Designing a nanobody against a bacterial DUF4180 protein

How can a binder cover greasy side chains while also satisfying the hydroxyls and charges beside them? This mostly helical site on a bacterial DUF4180 domain-containing protein mixes leucine, phenylalanine and alanine with serines and acidic residues, and any polar group that loses its water needs a new partner. None of these nanobodies has been made or assayed, so all structures and outcomes are computed.

Target sequence: MKIKVVKRNNIDVAVVSSDKVLIRDTQSALDFITTVQYETGCNNIALNKEAISDDFFILSSCIAGEILQKFINYRVRFAIYGDFSKYTSNSLKAFMHESNKGNNVYFQSTVSLAINKLSMYDC

Starting nanobody: QLQLVESGGGLVQAGGSLRLSCTASGSVFIMGWFRQGPGKEREFVASILVGDGDTYYVDSVKGRFTISRDNAKNTLYLQMNSLKSEDTAVYYCAAIVSFRGLRFDHWGKGTRVTVSS

Predicted starting complex, target first:
């Protein structure tokens, strides 16, 4: 797990990358959140999608909502970055589209877009 | 207000079958079945995505239970075959109606299934 802090618009963003799965359930999500908060003090976190279990992107597994609720409960704005174009599920696409309209959880194609989204707090 | 109304519970011998139904009064994104056995926490059983029809099952029911949906009637079904005493529980219909939370936020009152040996 590599962590780099980027400041943009006076907002600190923890940019995390891993080639290993870090998040697969609510406990590993909590462990991830608390580790990044302890190491950086950041409450805006970007993570590559490969660090998240594939089951997260299978909406019928029903783990995505429980995982994402941990980020909300710990007041962490979260961006997942990577290539989402390979996903064909209309339900998953609709979910990601609606999530991007909100203010808590984002799905962005590049790390640069993820940083931009997290550094712009909308009401 | 979304309402979920279950039916189809009852007493059945081990190895038997039951079919549960749940009618939703409005639009839903994901529907599912949960169950709570005596002295246990509520556990996930199966789910279906309304738009895609994609299904997911807890391992303990794979091959025995089938979740399905009649979109025209807005009705969820759970076909339970090869029932075991461990399947004894109150079965709850549940729904996810909001993309923002993606959590089961609407629940039925439950229907009891008792499997006797």
């Amino acid at each position: 797990m590599k962590i780099k802090v980027v400041k943009r618009n006076n907002i600190d963003v923890a940019v995390v990358s891993s080639d290993k799965v870090l998040i697969r359930d609510t406990q590993s999500a909590l462990d991830f959140i608390t580790t990044v908060q302890y190491e950086t003090g950041c409450n805006n976190i970007a993570l590559n999608k490969e660090a998240i279990s594939d089951d997260f992107f299978i909406l019928s597994s029903c783990i995505a909502g429980e995982i994402l609720q941990k980020f909300i409960n710990y007041r962490v704005r979260f961006a997942i970055y990577g290539d989402f174009s390979k996903y064909t599920s209309n339900s998953l696409k609709a979910f990601m589209h609606e999530s991007n309209k909100g203010n808590n959880v984002y799905f962005q194609s590049t790390v640069s877009l993820a940083i931009n989204k997290l550094s712009m707090y909308d009401c | 207000q979304l309402q979920l109304v279950e039916s189809g519970g009852g007493l059945v011998q081990a190895g038997g079958s039951l079919r549960l139904s749940c009618t939703a009064s409005g639009s839903v994104f994901i529907m599912g079945w949960f169950r709570q056995g005596p002295g246990k926490e509520r556990e996930f059983v199966a789910s279906i995505l309304v738009g895609d029809g994609d299904t997911y099952y807890v391992d303990s029911v794979k091959g025995r239970f089938t979740i399905s949906r009649d979109n025209a009637k807005n009705t969820l079904y759970l076909q339970m075959n090869s029932l075991k005493s461990e399947d004894t529980a109150v079965y709850y219909c549940a729904a996810i109606v909001s993309f923002r939370g993606l959590r089961f936020d609407h629940w039925g009152k439950g229907t009891r299934v008792t499997v006797s040996s």

Numbering is sequential along each chain and follows no antibody scheme. Every change is in the binder, and each mutant is compared with the parent sequence, meaning the best design so far.

1. What happens with Gly51→Pro and Leu102→Ile, where the glycine has no stable contact and the leucine rests on target Phe95? The pair is predicted to be harmless but brings no gain, so the parent sequence stays. Ile102 keeps Phe95 and adds target Ala64 and Gly65, while Pro51 grazes target Ser91. One aliphatic side chain apparently substitutes for another.

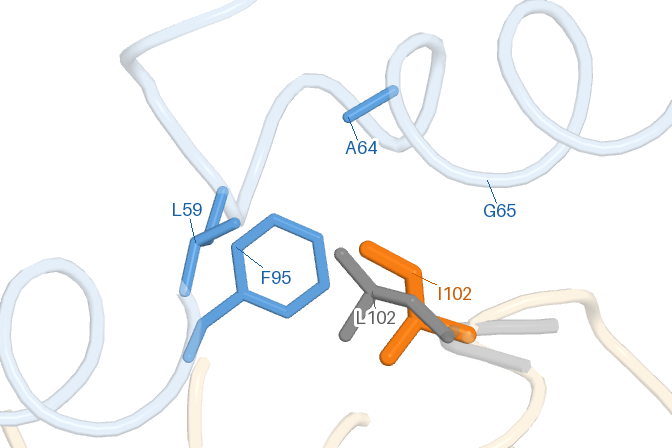
Leu102→Ile near target Ala64, Gly65 and Phe95, with the old side chain gray, the new one orange and target residues blue. These views use one predicted model apiece and draw its polar contacts as dashes; some don't hold up in repeat predictions, and the text doesn't count them.

2. Binder Ser47 hydrogen-bonds to the backbone of target Ser60, Phe99 covers target Ala94 and Glu98, and Phe104 meets target Cys62. How do Ser47→Thr, Phe99→Tyr and Phe104→Thr fare? This mutant ranks far lower. It cannot be placed reliably on the target, so its contacts are unknown. Losing the ring at 104 may matter, but no change is isolated.

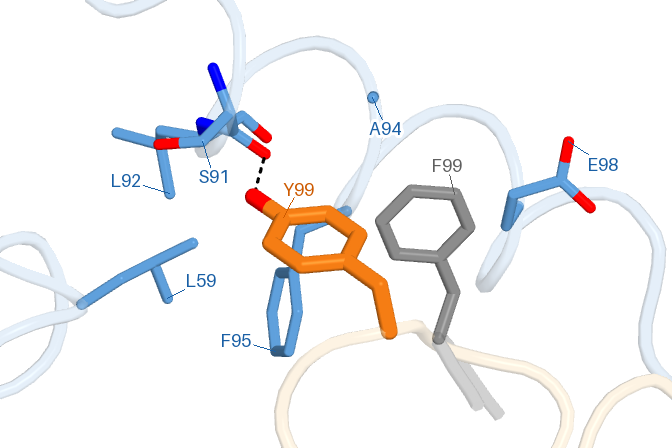
Phe99→Tyr beside target Ala94, Phe95 and Glu98.

3. What follows from Leu49→Ser and Asp54→Asn, given that the leucine touches target Leu59, Ser60 and Ser91 and the aspartate hydrogen-bonds to Ser60? Together they are expected to reduce affinity sharply, and no dependable binding geometry emerges. Lost bulk at 49 or lost charge at 54 could be responsible.

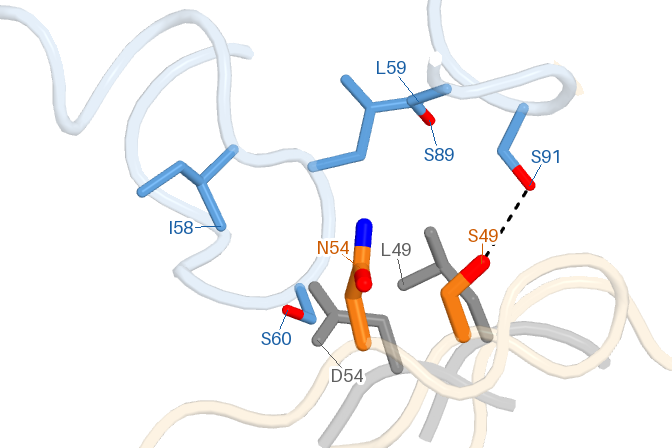
Leu49→Ser and Asp54→Asn near target Leu59, Ser60 and Ser91.

4. Binder Tyr56 lies against target Ser60 and Ser61, and Leu102 against target Phe95. Arg103 runs along target Gly65, Glu66 and Gln69, forming a salt bridge with Glu66. What do Tyr56→Phe, Leu102→Val and Arg103→Leu do? They are predicted to be very damaging, leaving the complex uncertain. Leucine cannot supply that salt bridge, though the other changes may contribute.

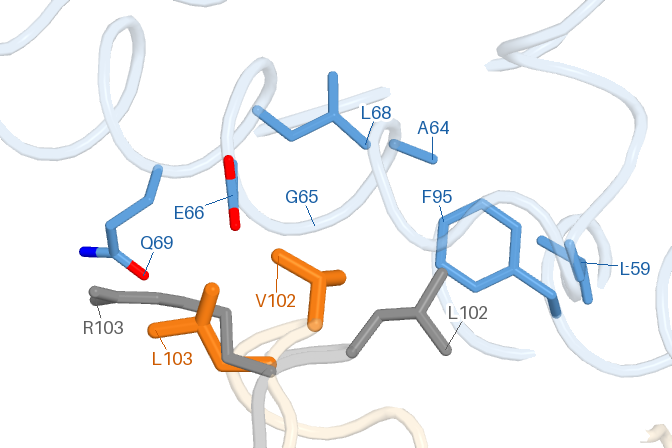
Leu102→Val and Arg103→Leu with target Glu66, Gln69 and Phe95.

5. How does Leu49→Ser fare with Leu102→Trp, replacing one leucine at target Leu59, Ser60 and Ser91 and another at target Phe95? The mutant is far inferior by the score and has no trustworthy placement. Serine at 49 is again a suspect, but tryptophan might also be too bulky.

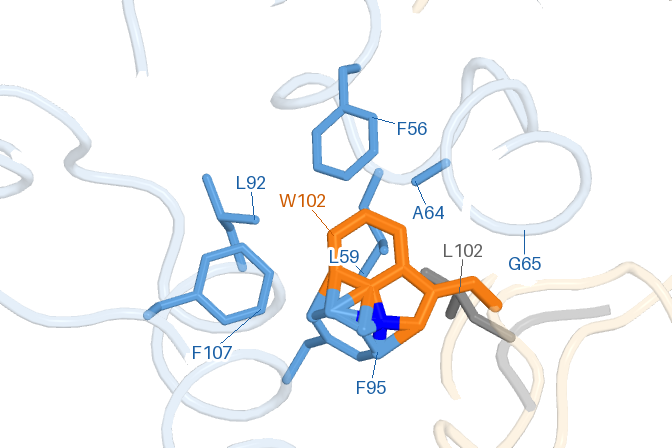
Leu102→Trp among target Leu59, Ala64, Gly65 and Phe95.

6. What about Ser47→Gly, Leu49→Phe and Gly51→Arg? The serine bonds to the target's Ser60 backbone, the leucine contacts target Leu59, Ser60 and Ser91, and the glycine has no regular partner. The combination is predicted to be very harmful. Its binding mode is unresolved, so a missing hydroxyl and crowding by larger side chains are only possible explanations.

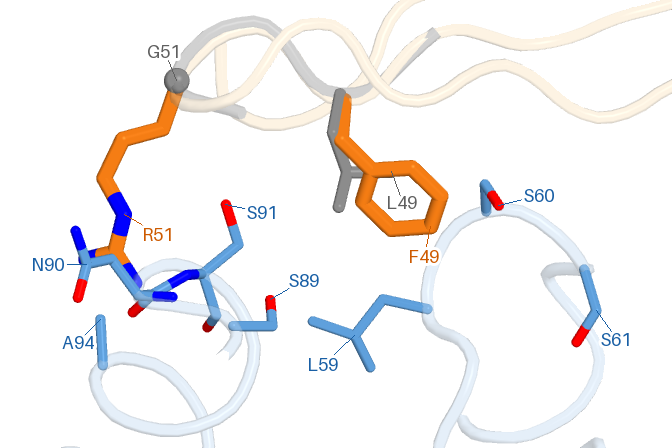
Leu49→Phe and Gly51→Arg, laid onto the parent sequence's pose, near target Leu59, Ser60 and Ser91.

7. Neither residue replaced in Gly51→Asp and Val97→Thr touches the target consistently, so how does this mutant compare? It ranks higher and becomes the parent sequence. Asp51 only brushes target Ser91, and Thr97 has no lasting contact. Binder Tyr56 gains a hydrogen bond to target Asp55, while some other contacts lapse. The contacts do not clearly explain the gain.

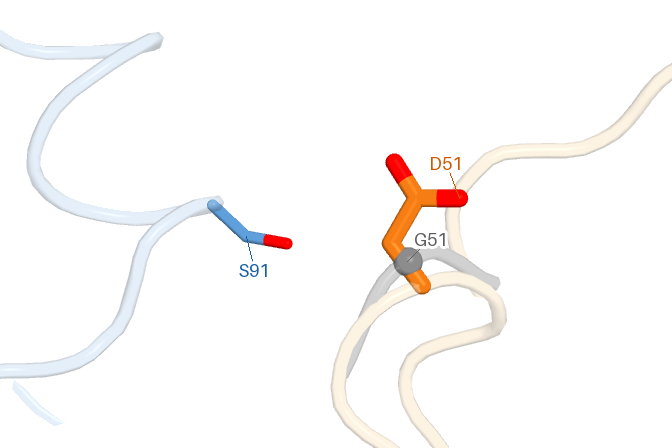
Gly51→Asp next to target Ser91.

8. Binder Ile30 and Leu49 both lean on target Leu59, and Leu49 also reaches target Ser60. What is the effect of Ile30→Met and Leu49→Gln? They are expected to reduce affinity greatly, with no well-defined complex. Longer, more flexible side chains may fit poorly here.

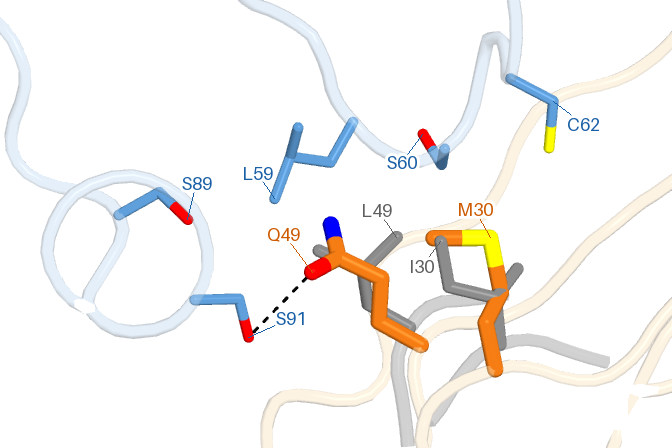
Ile30→Met and Leu49→Gln around target Leu59, Ser60 and Cys62.

9. What comes of Ser47→Asp and Arg103→Tyr, which replace the partners of the target's Ser60 backbone and Glu66 carboxylate? The mutant ranks far below the parent sequence, and its position on the target is unclear. Aspartate lacks serine's hydrogen-bond donor and tyrosine lacks arginine's charge, so either polar interaction could be lost.

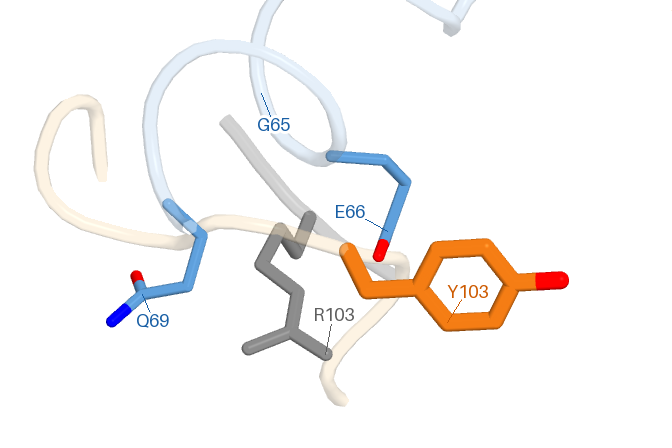
Arg103→Tyr, laid onto the parent sequence's pose, beside target Gly65, Glu66 and Gln69.

10. Binder Ile30 touches target Leu59, Asp51 skims target Ser91, and Tyr56 bonds to target Asp55 while lying on Ser60 and Ser61. How do Ile30→Leu, Asp51→Lys and Tyr56→Arg compare? They are predicted to be tolerated, ranking about level, and are not kept. Leu30 meets target Cys62, Lys51 still skims Ser91, and Arg56 forms a salt bridge with Asp55 while retaining both serines. Arginine seems able to do the tyrosine's job.

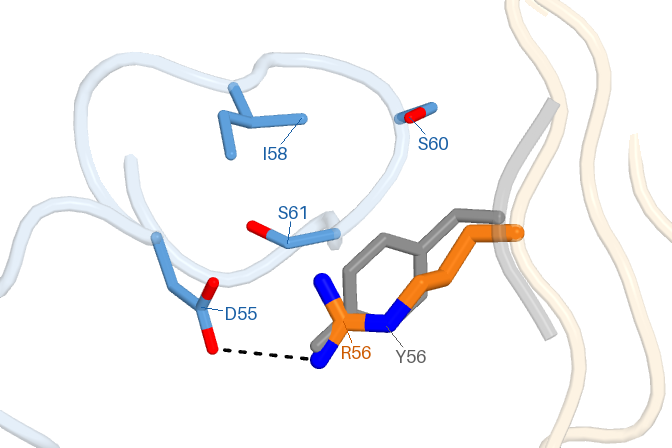
Tyr56→Arg with target Asp55, Ser60 and Ser61.

11. What happens with Leu49→Phe, at target Leu59 and Ser60, and Leu102→Gly, at target Phe95? The pair is predicted to be severely damaging and yields no credible arrangement. Glycine removes the side chain covering Phe95, and a ring may crowd position 49.

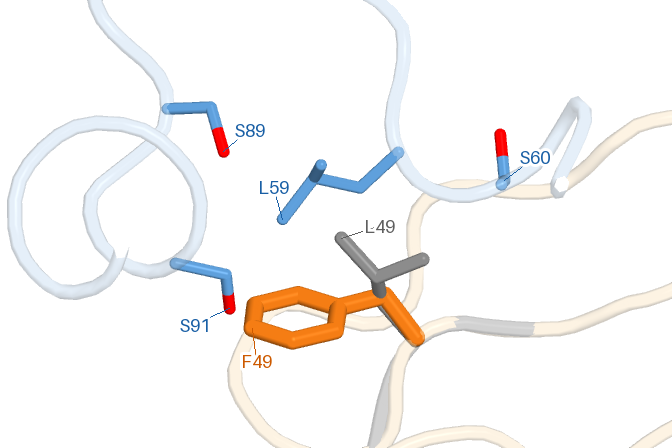
Leu49→Phe, laid onto the parent sequence's pose, near target Leu59, Ser60 and Ser91.

12. Binder Ile30 contacts target Leu59, and Asp52 hydrogen-bonds to target Ser89 and Ser91. Where do Ile30→Leu and Asp52→Gln leave the design? It ranks lower. Leu30 shifts to target Cys62, and Gln52 makes only glancing contact with target Asn90 and Ser91. Since Leu30 also appears in the tolerated mutant 10, the lost hydrogen bonds are the likelier cause.

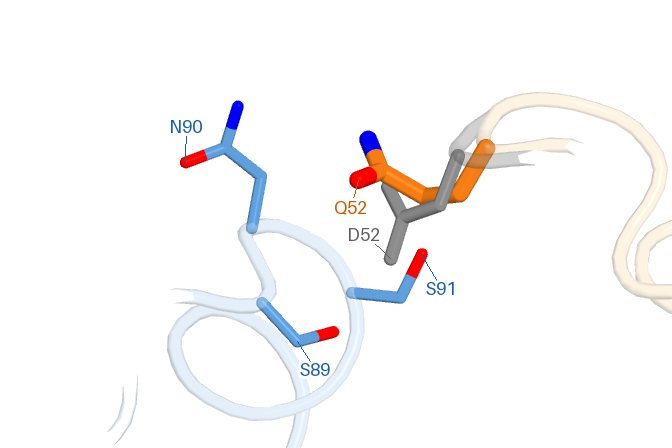
Asp52→Gln beside target Ser89, Asn90 and Ser91.

13. What about Asp52→Tyr and Asp54→Glu, where the first aspartate bonds to target Ser89 and Ser91 and the second now just reaches target Ser60? By the score, this mutant is far inferior. Tyr52 rests on target Asn90 and Ser91, while Glu54 hydrogen-bonds to all three serines. Those contacts do not account for the drop, though accommodating the larger side chains may carry a cost.

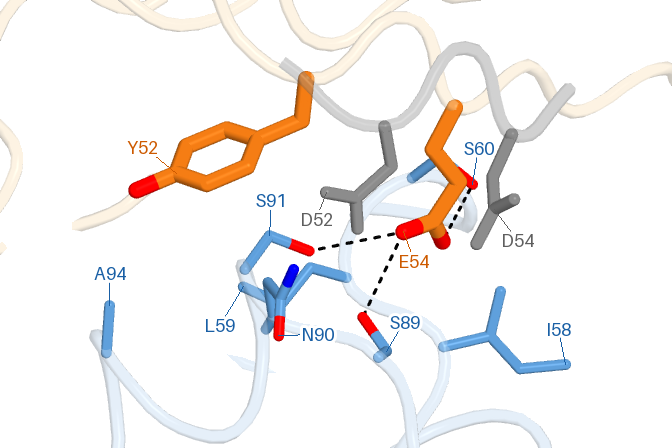
Asp52→Tyr and Asp54→Glu near target Ser60, Ser89, Asn90 and Ser91.

14. Binder Leu49 sits on target Leu59 and Ser60, Phe99 on target Ala94 and Phe95, and Leu102 on that same Phe95. What do Leu49→Asp, Phe99→Leu and Leu102→Phe do? They are expected to enhance affinity, and all are carried forward. Asp49 hydrogen-bonds to target Ser91, while binder Asp52 loses its serine bonds. Leu99 adds target Glu98, Phe102 spans Leu59 and Phe95, and binder Arg103 gains a hydrogen bond to target Gln69. The new ring may take over covering Leu59 as position 49 turns polar, but the contributions cannot be separated.

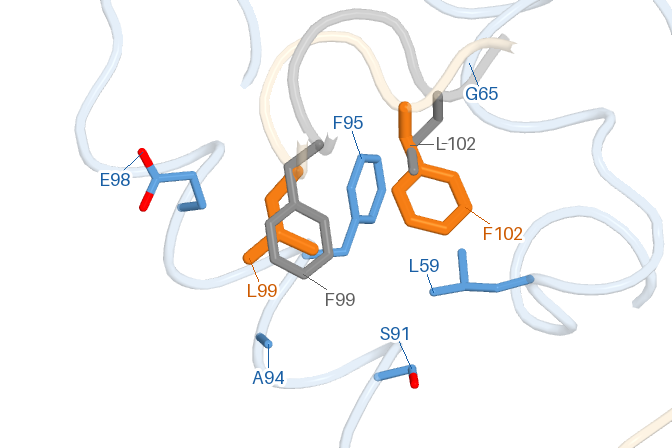
Phe99→Leu and Leu102→Phe with target Leu59, Ala94, Phe95 and Glu98.

15. How do Phe29→Ile and Leu99→Phe fare, when Phe29 now has no persistent contact and Leu99 touches target Ala94, Phe95 and Glu98? The pair is predicted to be helpful and gives the new parent sequence. Phe99 keeps those partners and adds target Ser91, Ile29 has no steady partner, and the Arg103 hydrogen bond to target Gln69 disappears. Broader coverage by the ring is a plausible reason, although position 29 could act indirectly.

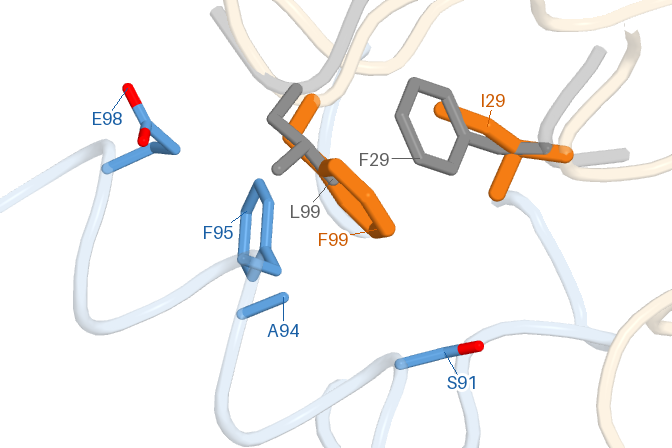
Phe29→Ile and Leu99→Phe, shown with target Ser91, Ala94, Phe95 and Glu98.

16. Binder Asp54 hydrogen-bonds to target Ser60, and Phe104 lies against target Cys62. What follows from Asp54→Tyr and Phe104→Tyr? The mutant ranks much lower, with a placement too uncertain to interpret. A bulky ring may not fit at 54, or the added hydroxyl at 104 may lack a partner.

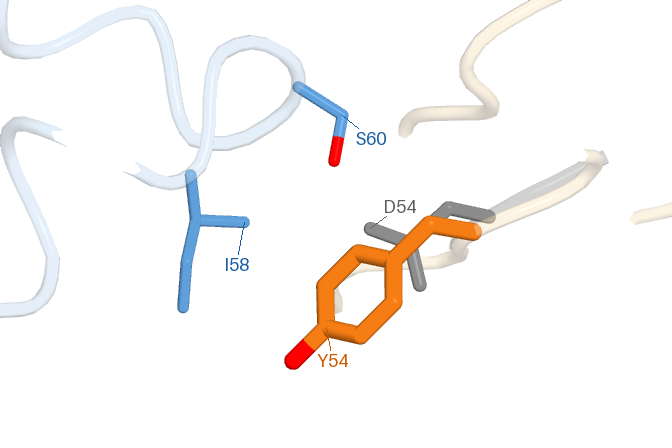
Asp54→Tyr near target Ile58 and Ser60.

17. What is the effect of Thr97→Val, Phe99→Leu and Phe102→Leu? The threonine has no stable contact, Phe99 covers target Ser91, Ala94, Phe95 and Glu98, and Phe102 covers target Leu59 and Phe95. The changes are predicted to be harmful and are dropped. The leucines retain all those partners except Ser91, but may fill the space less fully than rings. An indirect effect at 97 is also possible.

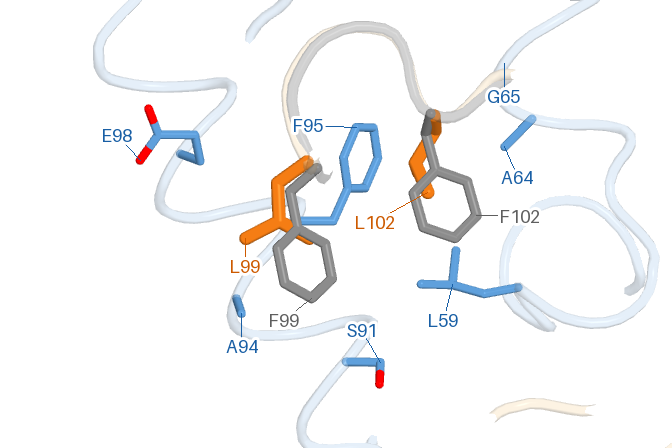
Phe99→Leu and Phe102→Leu among target Leu59, Ser91, Ala94 and Phe95.

The best design is mutant 15, which ranks far higher than the start and has a confidently predicted interface. It carries Phe29→Ile, Leu49→Asp, Gly51→Asp, Val97→Thr and Leu102→Phe.

Final sequence: QLQLVESGGGLVQAGGSLRLSCTASGSVIIMGWFRQGPGKEREFVASIDVDDGDTYYVDSVKGRFTISRDNAKNTLYLQMNSLKSEDTAVYYCAAITSFRGFRFDHWGKGTRVTVSS

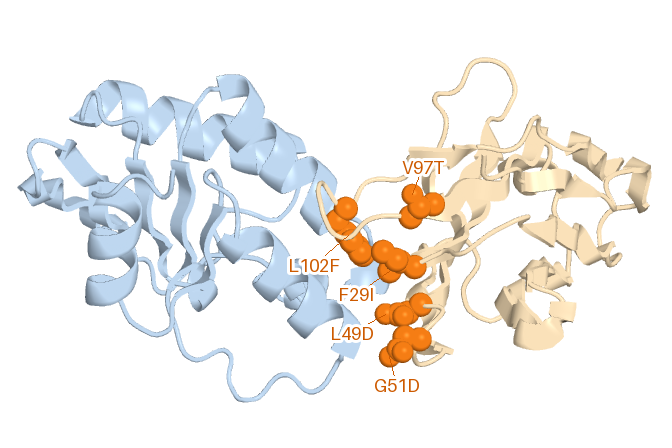
The final complex, with the target pale blue, the binder pale orange and side chains that differ from the start as orange spheres.

What does this target want from a binder? The predictions favor hydrophobic cover, best supplied here by phenylalanines: binder 99 over target Ala94 and Phe95, 102 across target Leu59 and Phe95, and 104 against target Cys62. They favor short polar side chains at the target's serines, with binder Ser47 and Asp54 bonding to Ser60 and binder Asp49 to Ser91. At the target's acids, binder Arg103 pairs with Glu66, and tyrosine or apparently arginine at 56 serves Asp55. Binder position 51 seems permissive.

The predictions disfavor mutants that replace Ser47, Arg103 or Phe104, enlarge the aspartates at 52 or 54, put serine, glutamine or phenylalanine at 49, or make 102 very small or very large. Each of these changes comes paired with others, so the warnings apply most firmly to the combinations tried.